# Designing a nanobody against a CRM domain-containing protein

The target is a CRM domain-containing protein from an endosymbiont of Galathealinum brachiosum; the sequence shown may be one domain of it.

Target sequence: MPLSKPQMKHLVSLTHNLKAVIMIGQNGLTENILKELEIALDFHELVKIKIASGDKGTLNQIIEQLIHKTSAEKVKAIGKTLTLFRRNTQKPKIDLPKR

Starting nanobody (VHH): QVQLQESGGGLVQAGGSLRLSCAASGTISDIIAMGWYRQAPGKERELVAGIYLEEYIKYADSVKGRFTISRDNAKNTVYLQMNSLKPEDTAVYYCAVSRYFSFLFSGEYLYWGQGTQVTVSS

Computed backbone of the complex, before any changes:
């Protein structure tokens, strides 16, 4: 079930005050970082990630891998930050507007 | 800068208890994860217990049921209650804190305390 336009707009508005809780540094995307991101997504649903990569090509590759491996929705990607959303249907955290 | 002040280590007989404390000060508004690692002579440093915010807690398998981690956000302090201590718990115990969730598995971007010795005699 993809996010509706009002739902996505709401999530984007929440990103302005969101602190990054995941850092992907010089070692790139590792299995341990993926484990941490999975827990963070289940716990928060909306997660900001800082990606300290070299160039834009590498940054975009990491973003694609993160989305693919987590099945999360991309909410915002600007500079070296990425915000992902994944609904936790068992324990919803974020109130979404109607579809 | 983050400064960490550890206390509570010492010598204790097997079966005894100790409570470690670690107070964080400095630029601490961004700290979301706190925990304890330990290193025995000749071994690698290992996670003992970690707490993310006030809600997600992880323990090493070897200490589950015996150790309890908690934090007091008003004091920016993390505690480790260690019960039923065994000689294999002997190690230097390090407080660690992070601005990121990467604390629990990756161990990256940690601020470290100086360490406190825990010695468990038989």
């Amino acid at each position: 079930m993809p996010l509706s336009k009002p739902q996505m707009k709401h999530l984007v508005s929440l990103t302005h005050n969101l602190k990054a809780v995941i850092m992907i540094g010089q070692n790139g995307l590792t299995e341990n970082i993926l484990k941490e991101l999975e827990i963070a997504l289940d716990f928060h649903e909306l997660v900001k990630i800082k990606i300290a990569s070299g160039d834009k090509g590498t940054l975009n590759q990491i973003i694609e891998q993160l989305i693919h491996k987590t099945s999360a929705e991309k909410v915002k990607a600007i500079g070296k930050t990425l915000t992902l959303f994944r609904r936790n249907t068992q324990k919803p955290k974020i109130d979404l507007p109607k579809r | 800068q983050v400064q960490l002040q550890e206390s509570g280590g010492g010598l204790v007989q097997a079966g005894g208890s100790l409570r470690l404390s670690c107070a964080a000060s400095g630029t601490i508004s961004d700290i979301i994860a706190m925990g304890w690692y330990r290193q025995a002579p000749g071994k690698e440093r290992e996670l003992v217990a970690g707490i993310y915010l006030e809600e997600y807690i992880k323990y090493a398998d070897s200490v589950k049921g015996r150790f309890t981690i908690s934090r007091d956000n008003a004091k920016n302090t993390v505690y480790l209650q260690m019960n039923s201590l065994k000689p294999e718990d002997t190690a230097v115990y390090y407080c660690a804190v992070s601005r990121y969730f990467s604390f629990l598995f990756s161990g990256e971007y940690l601020y470290w305390g100086q360490g406190t010795q825990v010695t468990v005699s038989s």

The site on the target includes a loop and strand running from Lys19 to Met23, and a helix presenting Asn32, Lys35, Glu36, Ile39, Ala40, Phe43 and His44. Numbering is sequential along each chain and follows no antibody scheme.

All structures and binding outcomes here come from computation, and none has been measured. Each step is compared with the parent, the best design up to that point.

## Step 1: L104K

Binder Leu104, in CDR3, only grazes target Glu36. What happens with lysine in its place?

Prediction: The variant ranks far worse and cannot be placed reliably on the target. The leucine's slight contact does not explain so large a loss.

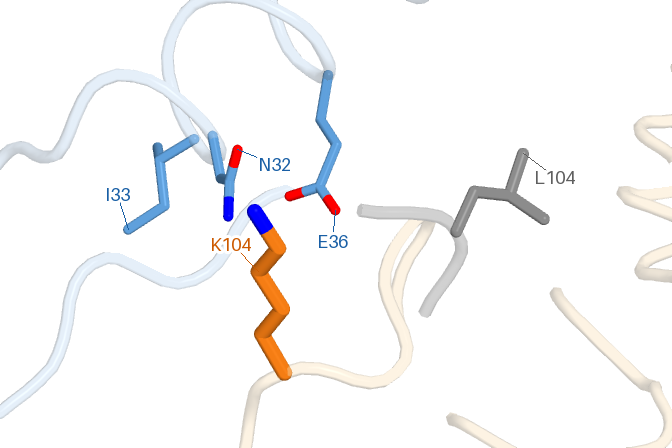
L104K laid onto the parent's pose, with the old side chain gray, the new one orange, and target Asn32, Ile33 and Glu36 blue. Here and below, any dashes link polar atoms that lie close in one sampled model; a bond that most other predictions lack is treated as absent in the text.

## Step 2: Y52R

In the binder's CDR2, Tyr52 rests against target Phe43 and His44 and hydrogen-bonds to the histidine. How does arginine compare?

Prediction: A large loss, with no dependable binding arrangement. A flexible, charged side chain is probably a poor substitute for a ring beside these two target rings.

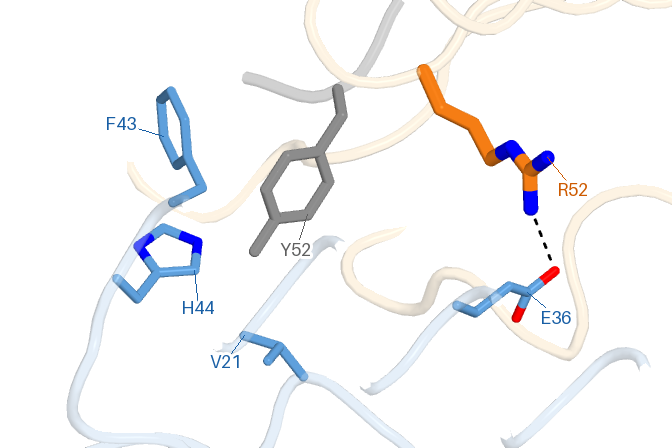
Y52R with target Val21, Glu36, Phe43 and His44.

## Step 3: R99Y

Binder Arg99, in CDR3, brushes target Ala20. What does tyrosine do here?

Prediction: The rank is about the same, so the parent stays. Tyrosine makes only glancing contact with target Ala20 and Val21, suggesting a peripheral position.

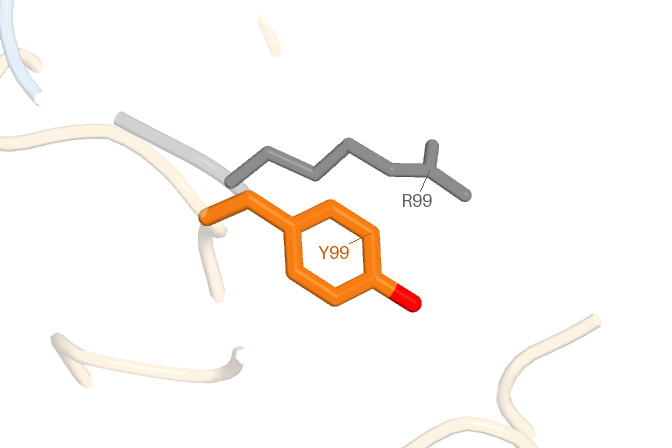
R99Y, with no target residue near enough to draw.

## Step 4: Y56D

Tyr56 of the binder's CDR2 lies against target Ile39. How does aspartate fare?

Prediction: It ranks far worse, and the modelled complex becomes uncertain. A short, charged side chain probably cannot cover the nonpolar isoleucine as the ring does.

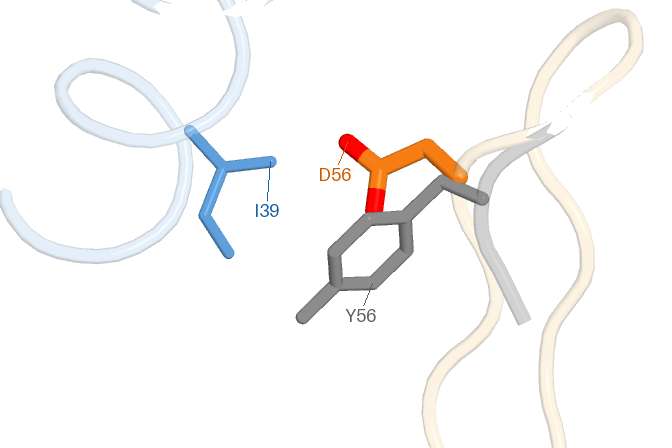
Y56D beside target Ile39.

## Step 5: F101G and F105L

Binder Phe101 contacts target Ile22, Glu36 and Ile39 and shares a backbone-to-backbone hydrogen bond with Val21. Binder Phe105, also in CDR3, lies along target Asn32, Lys35, Glu36 and Ile39. What follows when they become glycine and leucine?

Prediction: The pair brings a large predicted loss and leaves the binder's placement unresolved. Lost nonpolar packing is a likely cause, though the two effects cannot be separated.

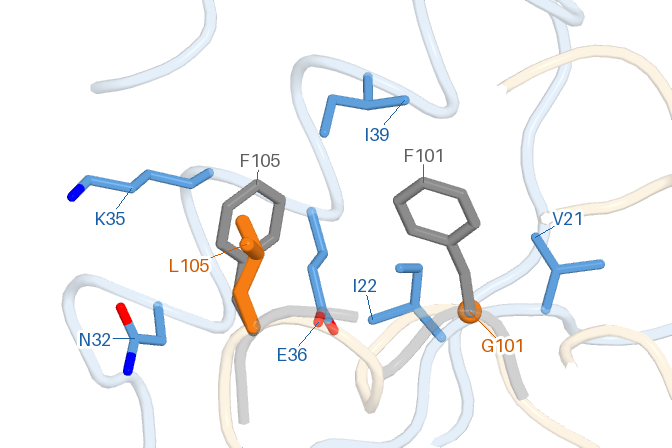
F101G and F105L with target Val21, Ile22, Asn32, Lys35, Glu36 and Ile39.

## Step 6: I28T and E55L

Binder Ile28, in CDR1, has no lasting target contact, while Glu55, in CDR2, leans on target Phe43. What do threonine and leucine, respectively, bring?

Prediction: This design ranks better and becomes the parent. Binder Thr28 stays out of contact, Leu55 meets target Phe43, and binder Tyr52 loses its contact with that ring. An uncharged side chain may suit the phenylalanine better than glutamate does, but neither substitution is tested alone.

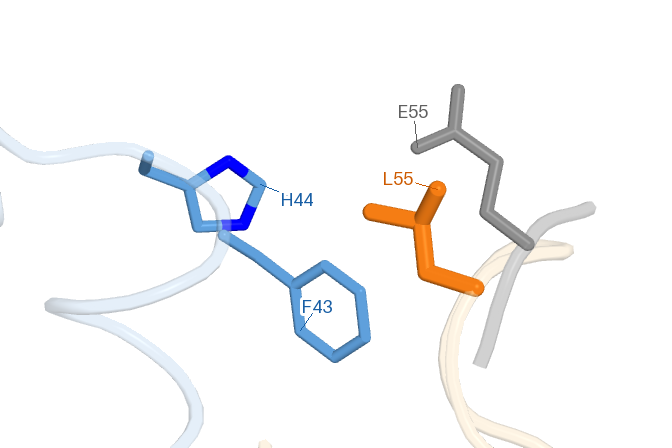
E55L near target Phe43 and His44.

## Step 7: F101R

Binder Phe101 sits between Ile22 on the target's strand and Glu36 and Ile39 on its helix. How does arginine do there?

Prediction: A large loss, with no trustworthy model of the complex. Although arginine could in principle pair with the glutamate, burying its charge between isoleucines is probably too costly.

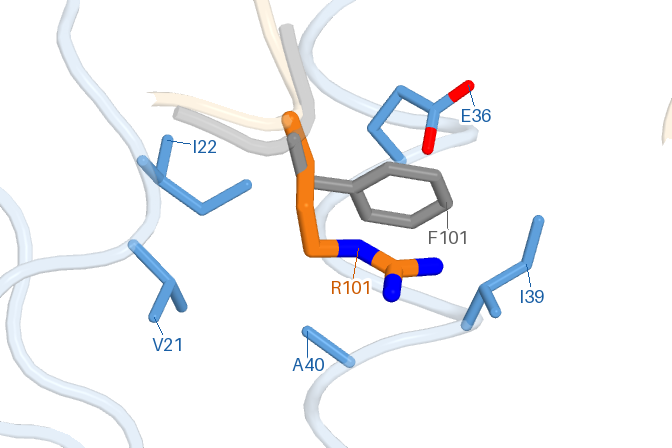
F101R with target Val21, Ile22, Glu36, Ile39 and Ala40.

## Step 8: F105Y

In this parent, binder Phe105 touches target Asn32, Glu36 and Ile39, and its backbone hydrogen-bonds to the first two. What does adding a hydroxyl do?

Prediction: Tyrosine ranks worse. It keeps those interactions and also reaches target Lys35, so the contacts do not explain the loss. The hydroxyl may be partly shielded from water without gaining a partner.

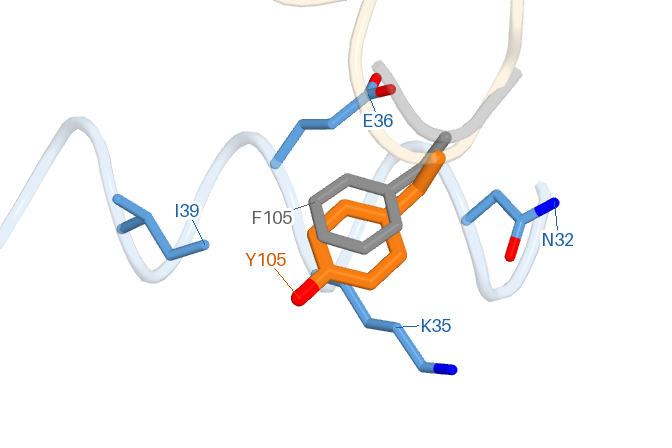
F105Y with target Asn32, Lys35, Glu36 and Ile39.

## Step 9: Y100N and L104V

Binder Tyr100, in CDR3, covers target Ala20, Val21, Ile22 and Met23, while binder Leu104 skims target Glu36. What if they become asparagine and valine?

Prediction: The design ranks far worse, with no clear position on the target. Removing the ring from this nonpolar stretch is a plausible cause, but L104V may contribute.

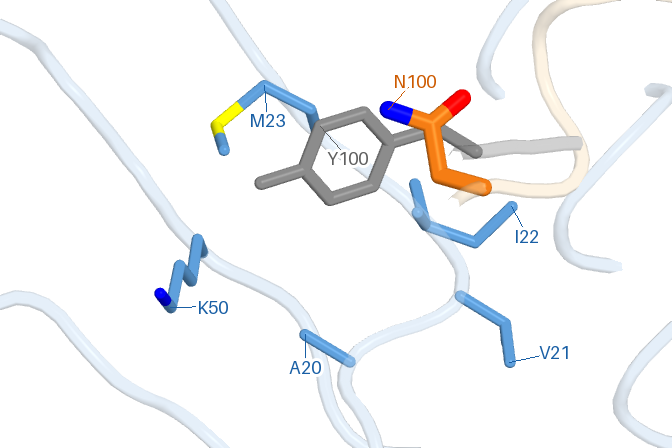
Y100N with target Ala20 through Met23 and Lys50.

## Step 10: Y100A

Now binder Tyr100, lying over target Ala20 through Met23, changes alone. How does alanine compare?

Prediction: The predicted loss is large, and the binding arrangement is uncertain. This isolates the tyrosine side chain, whose broad ring probably covers surface that a methyl group cannot reach.

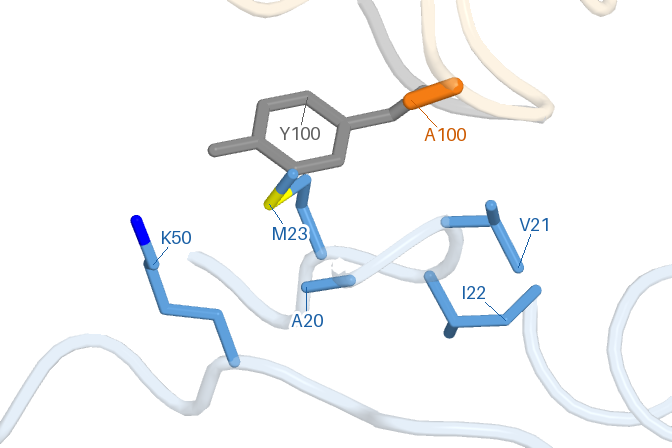
Y100A with target Ala20 through Met23 and Lys50.

## Step 11: L55W and F101S

Binder Leu55 touches target Phe43, and binder Phe101 touches target Ile22, Glu36 and Ile39. What comes of tryptophan at the first position and serine at the second?

Prediction: Together they rank far worse, and no reliable complex emerges. Small, polar serine may leave nonpolar target surface uncovered, though the bulky tryptophan could also be responsible.

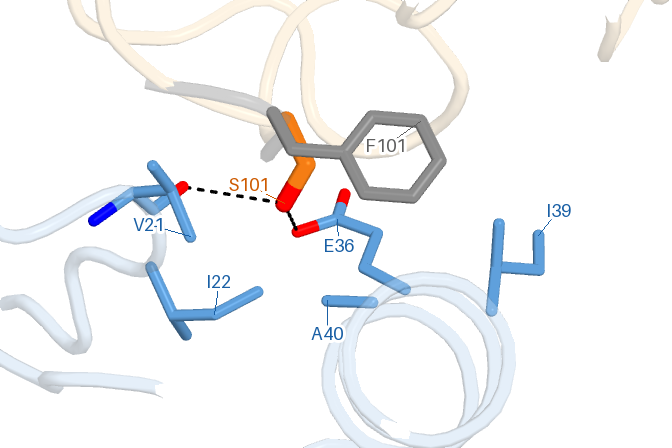
F101S with target Val21, Ile22, Glu36, Ile39 and Ala40.

## Step 12: F101I

Binder Phe101 sets its ring against target Ile22, Glu36 and Ile39, with its backbone bonded to that of Val21. How does isoleucine fare?

Prediction: A large gain, making this the new parent. Ile101 keeps the same partners and the backbone hydrogen bond, so these alone do not explain the gain. Its branched, nonpolar shape may fit between strand and helix better than a flat ring.

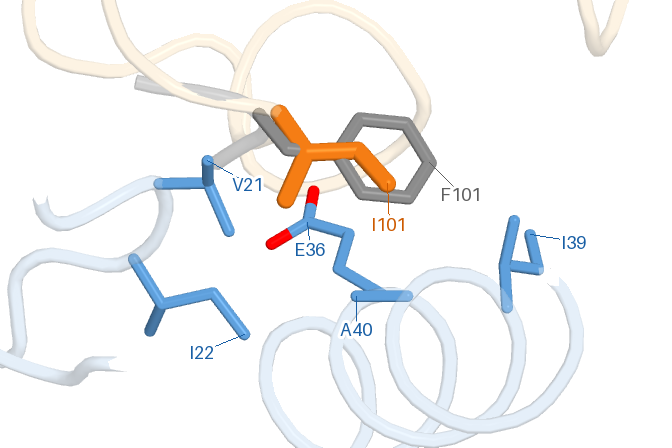
F101I with target Val21, Ile22, Glu36, Ile39 and Ala40.

## Step 13: R99E

Binder Arg99 now lies near target Lys50, another positive charge. What does reversing the binder's charge here do?

Prediction: The rank is essentially unchanged, and the parent is kept. Glu99 removes the like-charge pairing and makes a backbone hydrogen bond to target Lys19. As with tyrosine, the side chain seems to matter little, perhaps because water screens charges here.

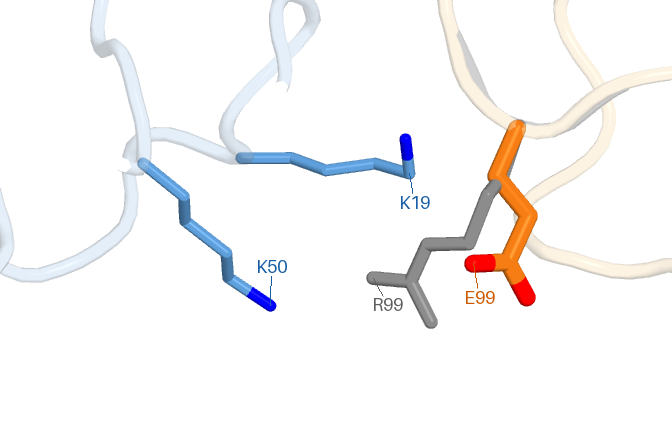
R99E with target Lys19 and Lys50.

## Step 14: D30N and Y56E

Binder Asp30, in CDR1, forms a salt bridge with target Lys19, and binder Tyr56 contacts target Ile39 and Phe43. What happens with asparagine and glutamate, respectively?

Prediction: The variant ranks far worse. Asn30 hydrogen-bonds to target Lys19, Glu56 holds no stable contact, and binder Leu53 picks up target Phe43. The result echoes Y56D, but losing the salt bridge may also count.

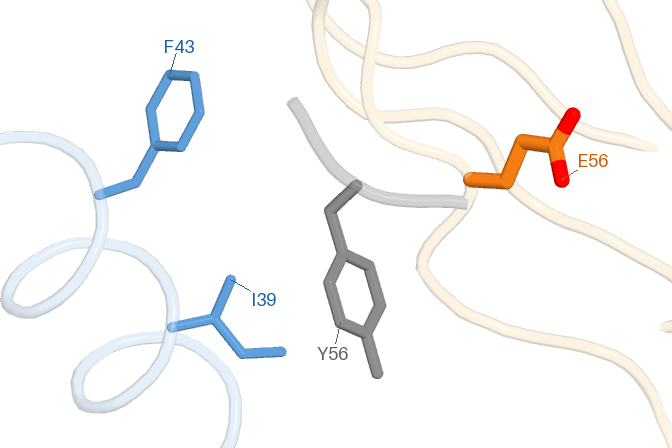
Y56E with target Ile39 and Phe43.

## Step 15: F105Q

The ring of binder Phe105 spans target Asn32, Lys35, Glu36 and Ile39. How does glutamine compare?

Prediction: A large loss follows, and the binder's position is in doubt. A polar amide probably cannot replace the ring against the isoleucine and the carbon portions of its polar neighbours.

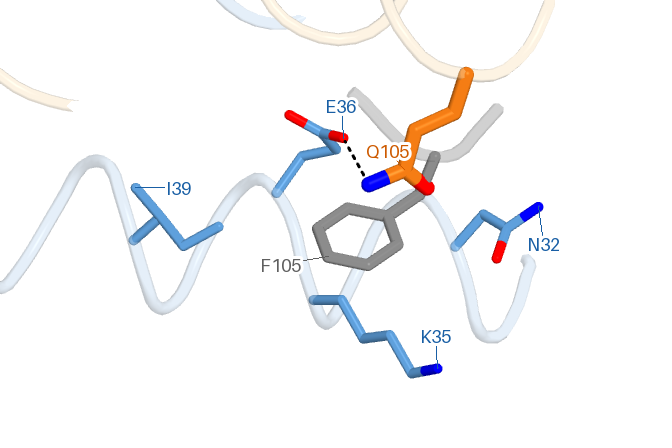
F105Q with target Asn32, Lys35, Glu36 and Ile39.

## Step 16: I101N

Binder Ile101 nestles against target Ile22, Glu36 and Ile39. What does asparagine, similar in size but polar, do?

Prediction: It ranks far worse, with no well-defined complex. Taken with the arginine result, this suggests that the position needs a nonpolar side chain.

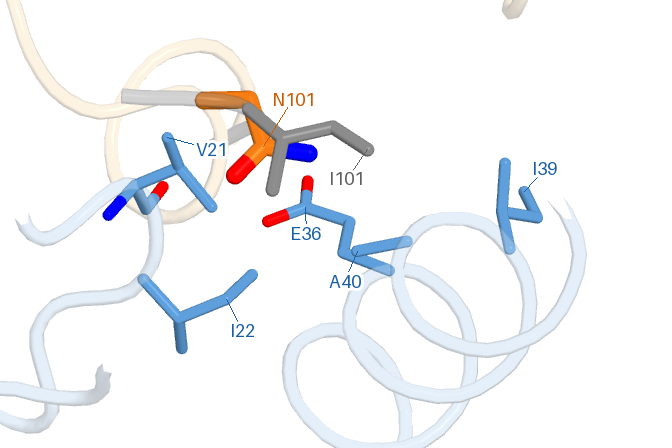
I101N with target Val21, Ile22, Glu36, Ile39 and Ala40.

## Step 17: L55A

Binder Leu55 rests on target Phe43. What happens when it is trimmed to alanine?

Prediction: The two rank about level, so leucine stays. Ala55 still reaches target Phe43, a contact that binder Leu53 gains and Tyr56 loses. Leucine's bulk seems dispensable, so any benefit from E55L may lie in removing glutamate.

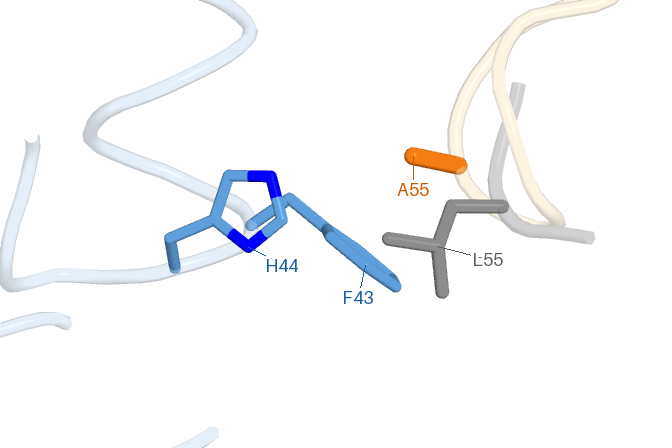
L55A near target Phe43 and His44.

## Step 18: S102N

Binder Ser102, in CDR3, has only a faint contact with target Glu36. What does asparagine change?

Prediction: The design ranks better and is carried forward. Asn102 hydrogen-bonds to the backbone of target Met23, and binder Ile101 now also touches target Ala40. The longer side chain probably reaches a backbone partner that serine cannot, helping to seat the loop.

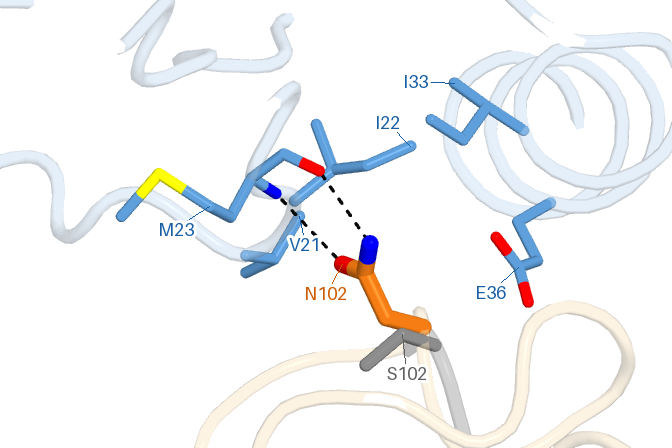
S102N with target Val21, Ile22, Met23, Ile33 and Glu36.

## Step 19: Y52V

Binder Tyr52 lies against target His44 and hydrogen-bonds to it. How does valine fare?

Prediction: Valine ranks worse, and tyrosine is retained. Val52 has no persistent target contact, although binder Leu53 now touches target His44. That contact apparently does not make up for the ring and its hydrogen bond.

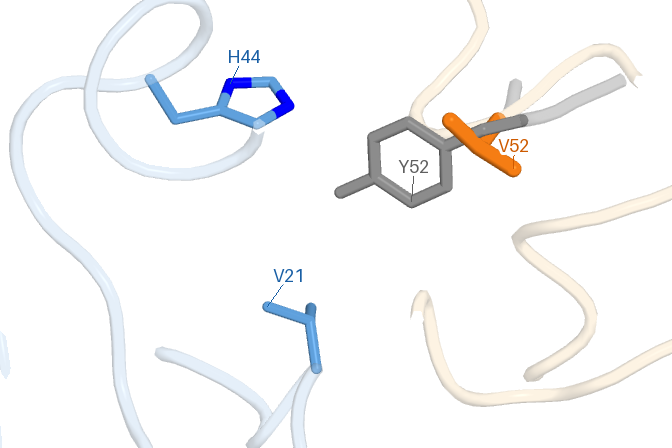
Y52V with target Val21 and His44.

## The final design: I28T, E55L, F101I and S102N

The best design is the one from step 18. It ranks far better than the starting nanobody, and its interface is predicted with confidence.

Final sequence: QVQLQESGGGLVQAGGSLRLSCAASGTTSDIIAMGWYRQAPGKERELVAGIYLELYIKYADSVKGRFTISRDNAKNTVYLQMNSLKPEDTAVYYCAVSRYINFLFSGEYLYWGQGTQVTVSS

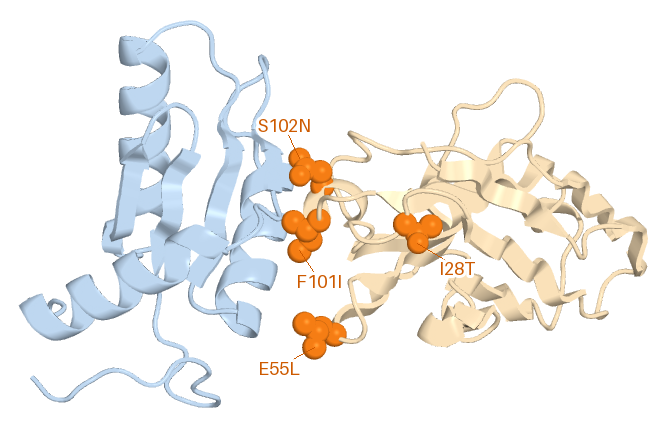
The final complex, with the target pale blue, the binder pale orange and side chains that differ from the start as orange spheres.

## What this target wants from a binder

The predictions favor a CDR3 that lays nonpolar side chains across the target's strand and helix. At binder position 100, they favor tyrosine over alanine for covering target Ala20 through Met23. At 101, between target Ile22 and Ile39, isoleucine ranks far above phenylalanine. At 105, along the helix, phenylalanine is preferred even to tyrosine.

Around this core, the favored polar groups have specific partners: binder Asn102 bonds to the backbone of target Met23, and binder Tyr52 to target His44. Binder Tyr56 adds a ring against target Ile39 and Phe43. The model also pairs binder Asp30 with target Lys19 and binder Ser106 with target Glu36, though neither contribution is isolated.

Binder position 99 tolerates varied side chains, and 55 accepts leucine or alanine. The predictions argue against charged or polar residues at 101, glutamine at 105, lysine at 104, an acidic residue at 56, and giving up the rings at 52 and 100.